Mutating a nanobody against a response regulatory domain

The target was a response regulatory domain-containing protein from Candidatus Amesbacteria: MSEIEKAVIVLIEDDAENARKIRDILHQGGHAIIEELCWVATAMNAVDTFEELGVNVVLLDRDIFGGNIVDAGFISRTREFAPGVRIIGTAADPIEEVDVDLTKKGIEKLNEVITILLDKKG

The starting nanobody, numbered sequentially along its chain, was: QVQLVESGGGLVQAGGSLRLSCAASRSIFSLLLMGWYRQAPGKQRELVADIFSTGTADYADSVKGRFTIARDNAKNTAYLQMNSLKPEDTAVYYCNALDLRIPGGELWGQGTQVTVSS

Computed backbone of the complex, before any changes:
Amino acid sequence: MSEIEKAVIVLIEDDAENARKIRDILHQGGHAIIEELCWVATAMNAVDTFEELGVNVVLLDRDIFGGNIVDAGFISRTREFAPGVRIIGTAADPIEEVDVDLTKKGIEKLNEVITILLDKKG
Amino acid sequence: QVQLVESGGGLVQAGGSLRLSCAASRSIFSLLLMGWYRQAPGKQRELVADIFSTGTADYADSVKGRFTIARDNAKNTAYLQMNSLKPEDTAVYYCNALDLRIPGGELWGQGTQVTVSS
Repeated sequence: MSEIEKAVIVLIEDDAENARKIRDILHQGGHAIIEELCWVATAMNAVDTFEELGVNVVLLDRDIFGGNIVDAGFISRTREFAPGVRIIGTAADPIEEVDVDLTKKGIEKLNEVITILLDKKG
Repeated sequence: QVQLVESGGGLVQAGGSLRLSCAASRSIFSLLLMGWYRQAPGKQRELVADIFSTGTADYADSVKGRFTIARDNAKNTAYLQMNSLKPEDTAVYYCNALDLRIPGGELWGQGTQVTVSS
């Protein structure tokens, strides 16, 4: 039997309406966001806590309060300090370095993507 | 690297059927999502149908009930069965996949022309 990890999700998004849409979709899939971050500096600092908190999914916007979080090194820092985290791009423009980018596919696919990414049986 | 090879396009009369195939050069288990987009001249590329590795499929409203997408893991191939074709379905059809082994993950086929004559 396949073992599917419980999702422990951080949302990085500064648009309140987009955050609400994402929360609603995840709730219908039985998921909850443990932390919502809207500032580059706060999100960069939060990386240090991901492993301790058991974070395994980050939903990543690109341009948030404080600037472009990808240019600030968020992805490379997460790979270095929390390598078990899967990063899903939810920005208006594609992010090449993420594990899965949903810019062109739509956020309604989030629940199935999370299930597939956390399925240990591959 | 995974390559997507498309086939099955062509010219057909309205009301006819075509079956598009998209063969992957290696196992499609790492392709979490496969599907087709289409682009008619002067229009933006639009989703036609896609299917997750779990078998969950989604369709554009304009093709629901007429098109069926499926995956055959033994043959590393996805299929789009297109029935009751209309002139409005005329477009270049592009196979697309999200591959978990590639950063950013997206792969495109070269496209195949589908032309539906009235």

All structures here were modeled, so every effect on binding is a prediction, not a measurement.

The first mutant was p.Ser30Asn + p.Leu98Glu + p.Gly104Asn. Ser30 had no lasting contact, while in CDR3 Leu98 lay against target Lys105 and Gly104 formed backbone hydrogen bonds with target Glu96 and Val98. The mutant was predicted to bind more tightly and became the best design so far. The pose shifted, Asn104 lost those bonds, and binder Glu106 gained a salt bridge to target Lys104. Glu98 stayed against Lys105, whose positive charge probably suited it.

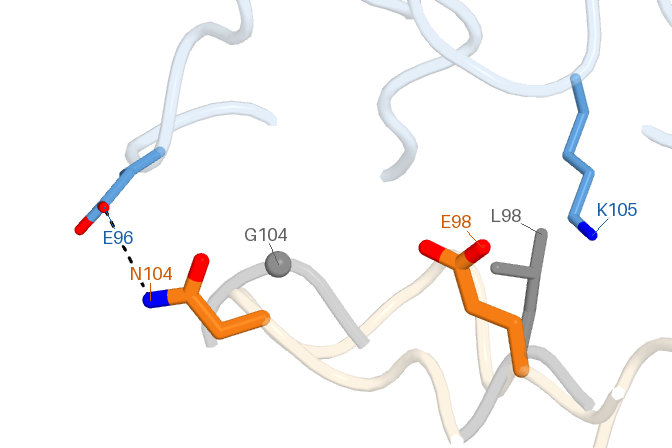
p.Gly104Asn and p.Leu98Glu near target Glu96 and Lys105, with the old binder overlaid on the new pose (old side chains gray, new orange, target blue). In every panel, a dashed line is a polar contact in that particular model; a bond that most other predictions lack is treated as absent in the text.

Next came p.Leu32Ala + p.Thr54Met + p.Leu100Asn. Leu32 and Thr54 touched target Ile116, and Thr54 hydrogen-bonded to target Glu112. Leu100 met target Val100 and bonded backbone to backbone with target Asp101. Predicted binding suffered badly. No reliable pose emerged, perhaps because two greasy leucines went at once.

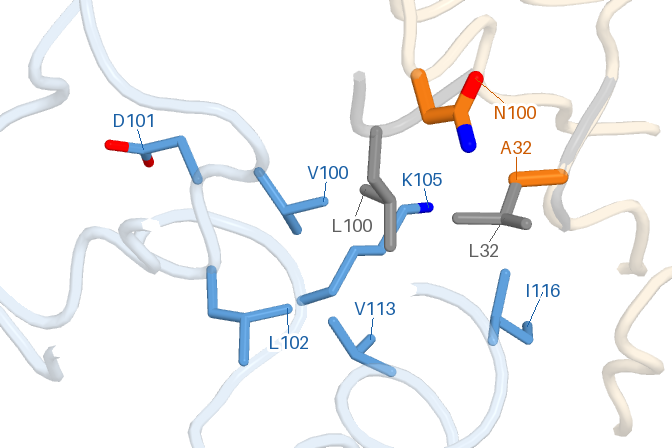
p.Leu100Asn and p.Leu32Ala, overlaid on the earlier pose, near target Val100, Asp101 and Ile116.

In p.Leu32Arg + p.Phe52Arg + p.Asn96Lys, Leu32 had touched target Ile116, CDR2's Phe52 had covered target Lys109, Glu112, Val113 and Ile116, and Asn96 had hydrogen-bonded to target Lys105. Modeling marked this mutant as strongly affinity-lowering. It could not be placed reliably, plausibly because three new positive charges faced lysines and nonpolar surface.

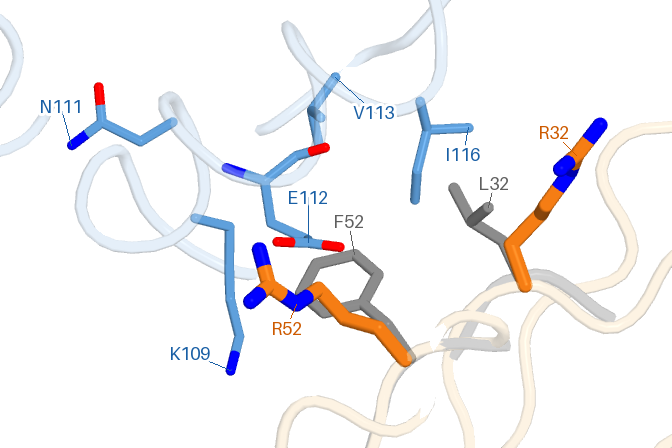
p.Phe52Arg and p.Leu32Arg, overlaid on the earlier pose, near target Lys109, Val113 and Ile116.

The mutant p.Phe52Leu + p.Asp58Trp + p.Arg101Gly changed the same ring, Asp58's salt bridge to target Lys109, and an arginine that grazed target Asp99 and Val100. With these introduced, the nanobody became a weaker predicted binder. In a shifted pose, Leu52 reached only target Glu112 and Ile116, Trp58 merely brushed Lys109, and Gly101 had no lasting contact. Reduced coverage and the lost charge pair probably both hurt.

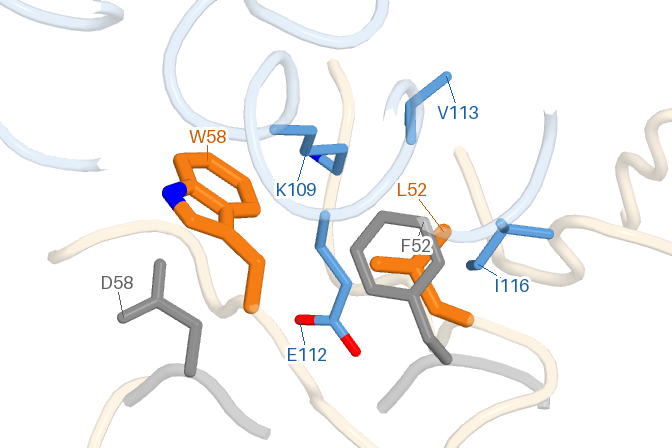
p.Phe52Leu and p.Asp58Trp beside target Lys109, Glu112, Val113 and Ile116.

Then came p.Leu32Phe + p.Ser53Gly + p.Thr56Gln. Leu32 touched target Ile116, Ser53 had no lasting contact, and Thr56 hydrogen-bonded to target Glu112. This form performed better in the model and became the best design so far. Gln56 rested on Glu112 without the bond, and neither Phe32 nor Gly53 held a contact. Binder Leu31, however, settled onto target Val100 and Ile116, so the benefit may have been indirect.

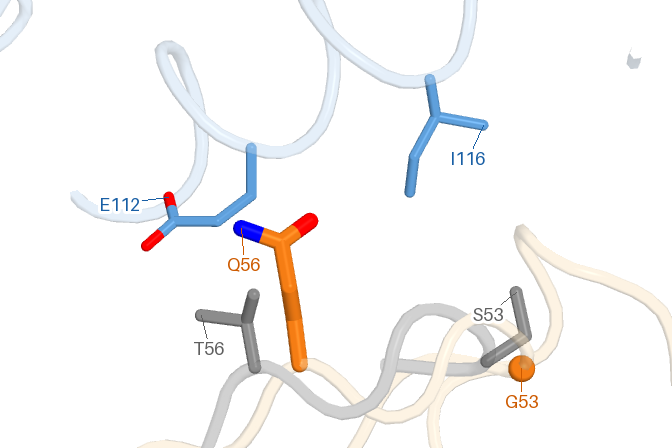
p.Thr56Gln and p.Ser53Gly near target Glu112 and Ile116.

In p.Leu31Phe + p.Pro103Leu, CDR1's Leu31 had lain on target Val100 and Ile116, and CDR3's Pro103 on target Glu96. The pair seemed to leave predicted affinity far lower. Both replacements kept their partners, with Phe31 adding target Leu117 and Leu103 adding target Pro94, so the contacts did not explain the drop.

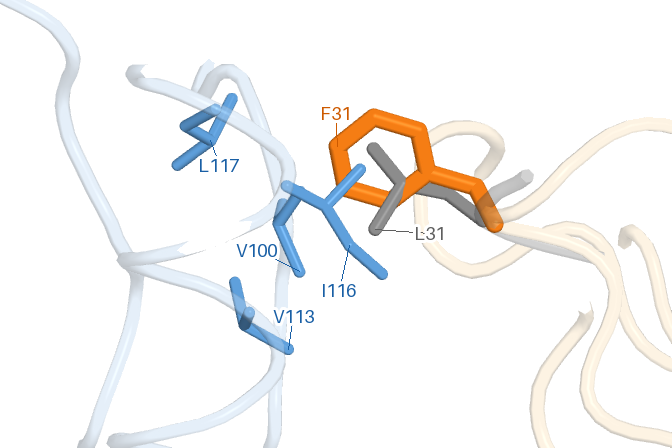
p.Leu31Phe beside target Val100, Val113, Ile116 and Leu117.

The next mutant was p.Thr54Asn + p.Asp58Thr + p.Leu100Phe. Thr54 touched target Ile116, Asp58 paired with target Lys109, and Leu100 met target Lys105 and the backbone of target Asp101. It was predicted to bind less tightly than the best design so far. Asn54 hydrogen-bonded to target Glu112, and in a shifted pose Phe100 took over target Val100 and Ile116 from binder Leu31. That apparently did not repay the lost salt bridge and backbone bond.

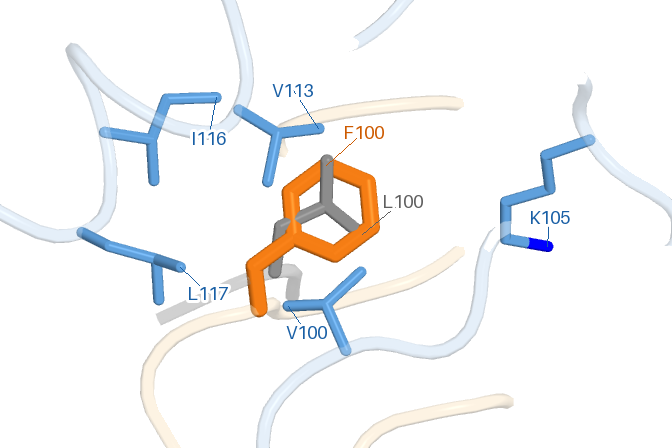
p.Leu100Phe near target Val100, Val113 and Ile116, with the old binder overlaid on the new pose.

The mutations p.Phe29Ser + p.Arg101Glu replaced a CDR1 residue with no lasting contact and a CDR3 residue that grazed target Val98 and Asp99. Predicted binding improved, making this the best design so far. Ser29 stayed free and Glu101 only brushed Asp99, but binder Glu98 gained a salt bridge to target Lys105. A more negative loop may have suited the nearby lysines, though neither mutation was tested alone.

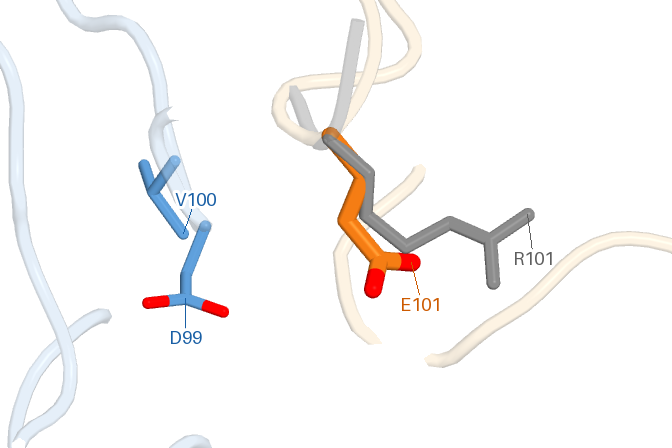
p.Arg101Glu near target Asp99 and Val100.

In p.Asn96Lys + p.Leu100Val, Asn96 had hydrogen-bonded to target Lys105, while Leu100 had touched target Leu102 and Lys105 and bonded to the backbone of target Asp101. The prediction classed this mutant as sharply affinity-lowering. It had no dependable pose, and repulsion between the new lysine and Lys105 was one possible cause.

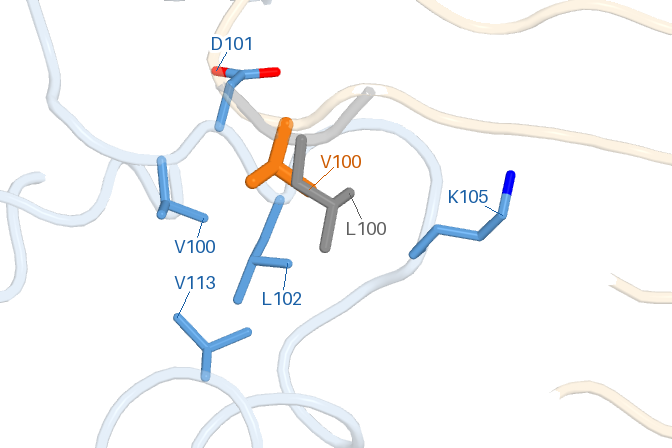
p.Leu100Val, overlaid on the earlier pose, near target Asp101, Leu102 and Lys105.

The mutant p.Leu100Val + p.Glu101Ile changed that leucine again, along with the glutamate that brushed target Asp99. The nanobody became a much weaker predicted binder. Again no pose was convincing. Valine and isoleucine both branch close to the backbone, which might have disturbed the loop's pairing with target Asp101.

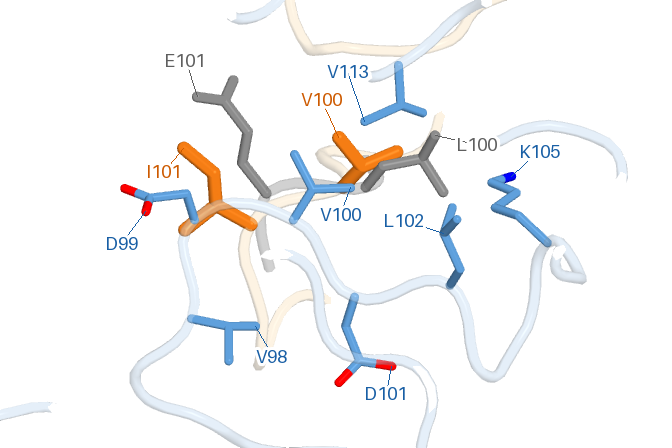
p.Leu100Val and p.Glu101Ile near target Asp99, Asp101 and Leu102.

Next was p.Gln56Lys + p.Glu98His. Gln56 rested on target Glu112, and Glu98 lay against target Lys104 and salt-bridged to Lys105, despite the like charge of target Asp101 nearby. This form performed far worse in the model than the best design so far. It lacked a trustworthy pose, probably in part because histidine could not supply the negative charge.

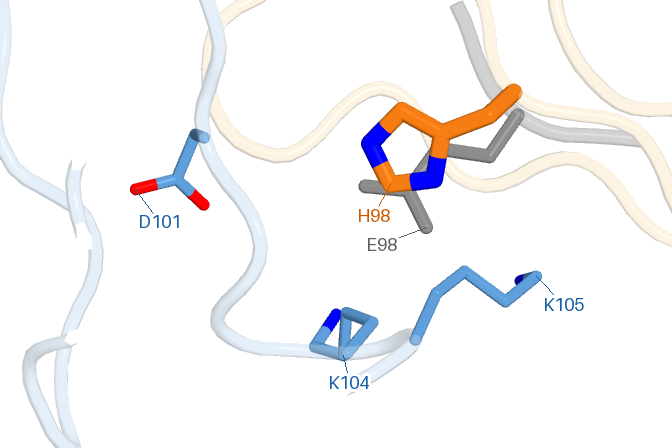
p.Glu98His, overlaid on the earlier pose, near target Asp101, Lys104 and Lys105.

In p.Asp50Gln + p.Glu98Thr, the original acids had formed salt bridges with target Lys109 and Lys105, respectively. The changes appeared to leave predicted affinity much lower. The binder adopted a different pose, with Thr98 hydrogen-bonded to target Lys120 and Gln50 grazing target Arg86 and Lys120. The two charge pairs had probably helped fix its position.

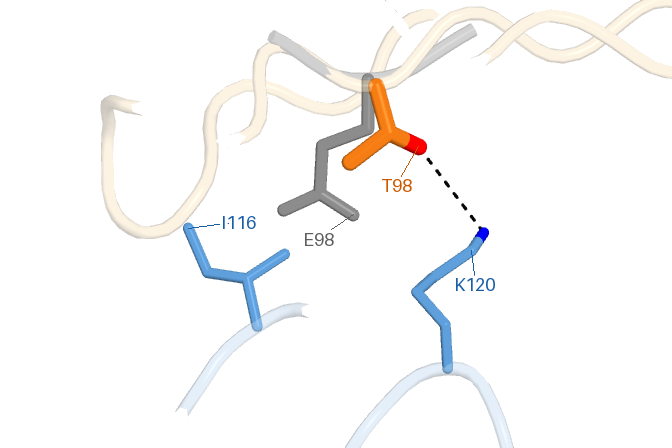
p.Glu98Thr near target Ile116 and Lys120, with the old binder overlaid on the new pose.

The mutant p.Asp58Pro + p.Glu98Phe also replaced acids paired with target Lys109 and Lys105. It was predicted to bind far less tightly. No reliable pose was found. Neither new side chain could balance a lysine's charge, and proline may also have strained the strand.

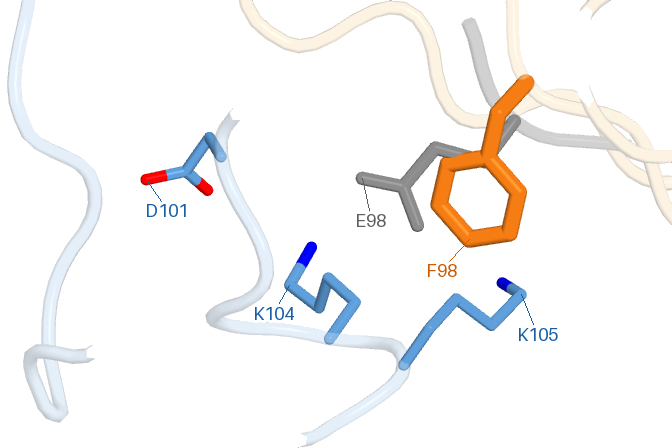
p.Glu98Phe, overlaid on the earlier pose, near target Asp101, Lys104 and Lys105.

In p.Leu100Pro + p.Glu101Tyr, Leu100 had held the backbone bond to target Asp101, and Glu101 had brushed target Asp99. Computed binding suffered severely. The model could not place the binder with confidence. Proline lacks a backbone amide hydrogen and restricts loop shape, either of which could have spoiled that pairing.

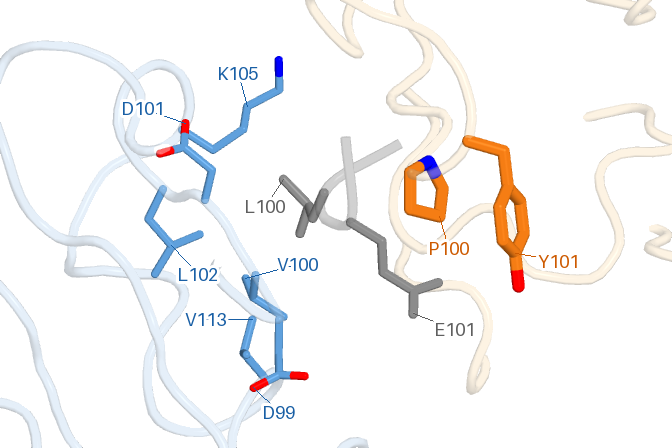
p.Leu100Pro and p.Glu101Tyr, overlaid on the earlier pose, near target Asp99, Asp101 and Leu102.

Then p.Gln56Ser + p.Glu98Leu changed the residues resting on target Glu112 and on target Lys104 and Lys105. This mutant was modeled as strongly affinity-lowering. Ser56 only grazed Glu112, Leu98 held no contact, and binder Leu33, Asn96 and Glu106 all lost their hold on Lys105. The glutamate had likely organized the cluster around that lysine.

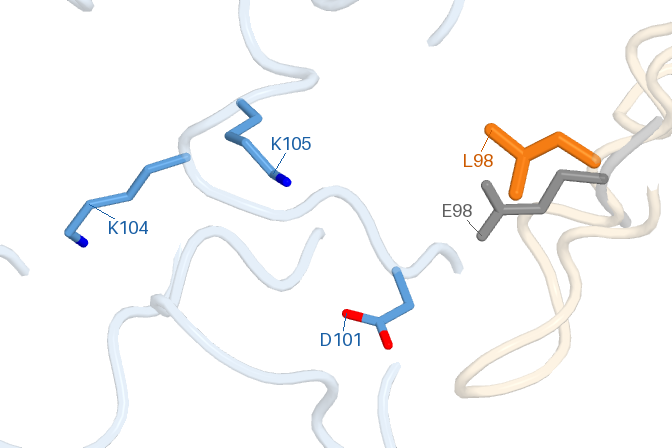
p.Glu98Leu near target Asp101, Lys104 and Lys105.

In p.Phe52Tyr + p.Thr54Ser, Phe52 had covered target Lys109, Glu112, Val113 and Ile116, and Thr54 had touched Ile116. Once these were introduced, the nanobody became a far weaker predicted binder. Tyr52 lost Lys109 and Val113, Ser54 hardly reached Ile116, and CDR1 shed contacts too. One extra hydroxyl and one missing methyl were apparently enough to upset a close fit.

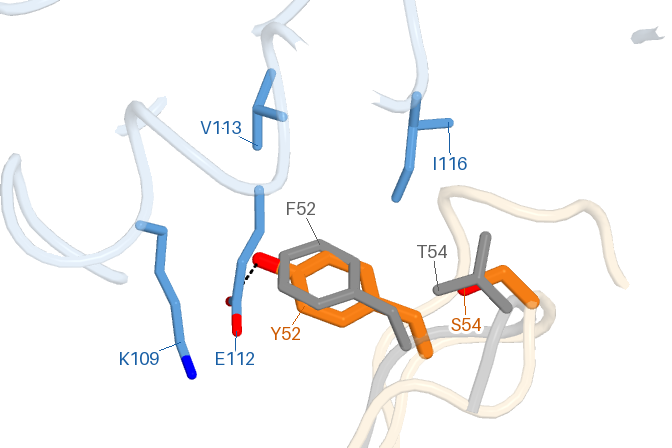
p.Phe52Tyr and p.Thr54Ser beside target Lys109, Glu112, Val113 and Ile116.

The mutant p.Asp50Glu + p.Leu100Phe + p.Pro103Leu altered the partners of target Lys109, of target Asp101, Leu102 and Lys105, and of target Glu96. Against the target, this form was predicted to perform far worse. All three positions kept their contacts, but binder Glu106 lost its salt bridge to Lys105, Glu98 left target Lys104, and Asn30 left target Ile116. Larger side chains may have nudged their neighbors out of place.

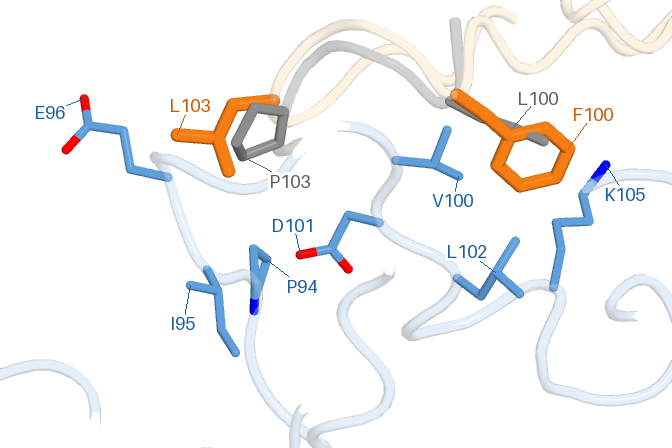
p.Leu100Phe and p.Pro103Leu near target Pro94, Glu96, Val100 and Leu102.

The best design overall was the one completed by p.Phe29Ser + p.Arg101Glu, which also carried p.Ser30Asn + p.Leu98Glu + p.Gly104Asn and p.Leu32Phe + p.Ser53Gly + p.Thr56Gln. It had a confidently modeled interface and was predicted to bind far better than the start.

Its sequence was: QVQLVESGGGLVQAGGSLRLSCAASRSISNLFLMGWYRQAPGKQRELVADIFGTGQADYADSVKGRFTIARDNAKNTAYLQMNSLKPEDTAVYYCNAEDLEIPNGELWGQGTQVTVSS

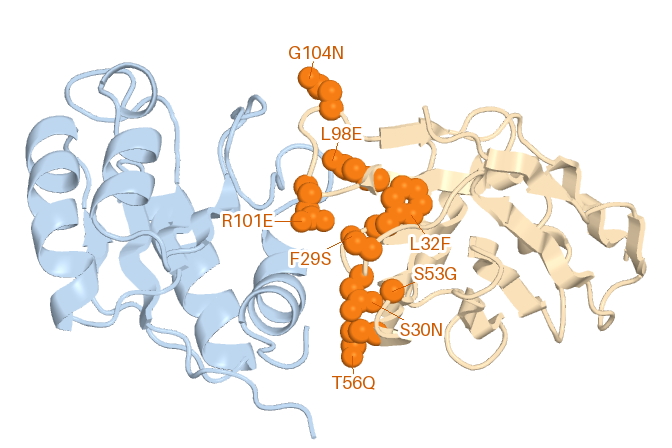
The final complex, with the target pale blue, the binder pale orange and side chains that differ from the start as orange spheres.

Since mutations always came in groups, preferences at single positions remained inferences. The predictions favored acids facing the target's lysines: binder Asp50 and Asp58 at Lys109, and Glu98 and Glu106 at Lys104 and Lys105, with neutral Asn96 hydrogen-bonding to Lys105. They favored a close, largely nonpolar cover from binder Leu31, Phe52 and Thr54 over the target patch of Val100, Val113 and Ile116. In CDR3 they favored Leu100, bonded to the backbone of target Asp101, and Pro103 against target Glu96. They argued against removing those acids, adding positive charge near the lysines, or resizing the well-fitted side chains, even when a larger one made more contacts.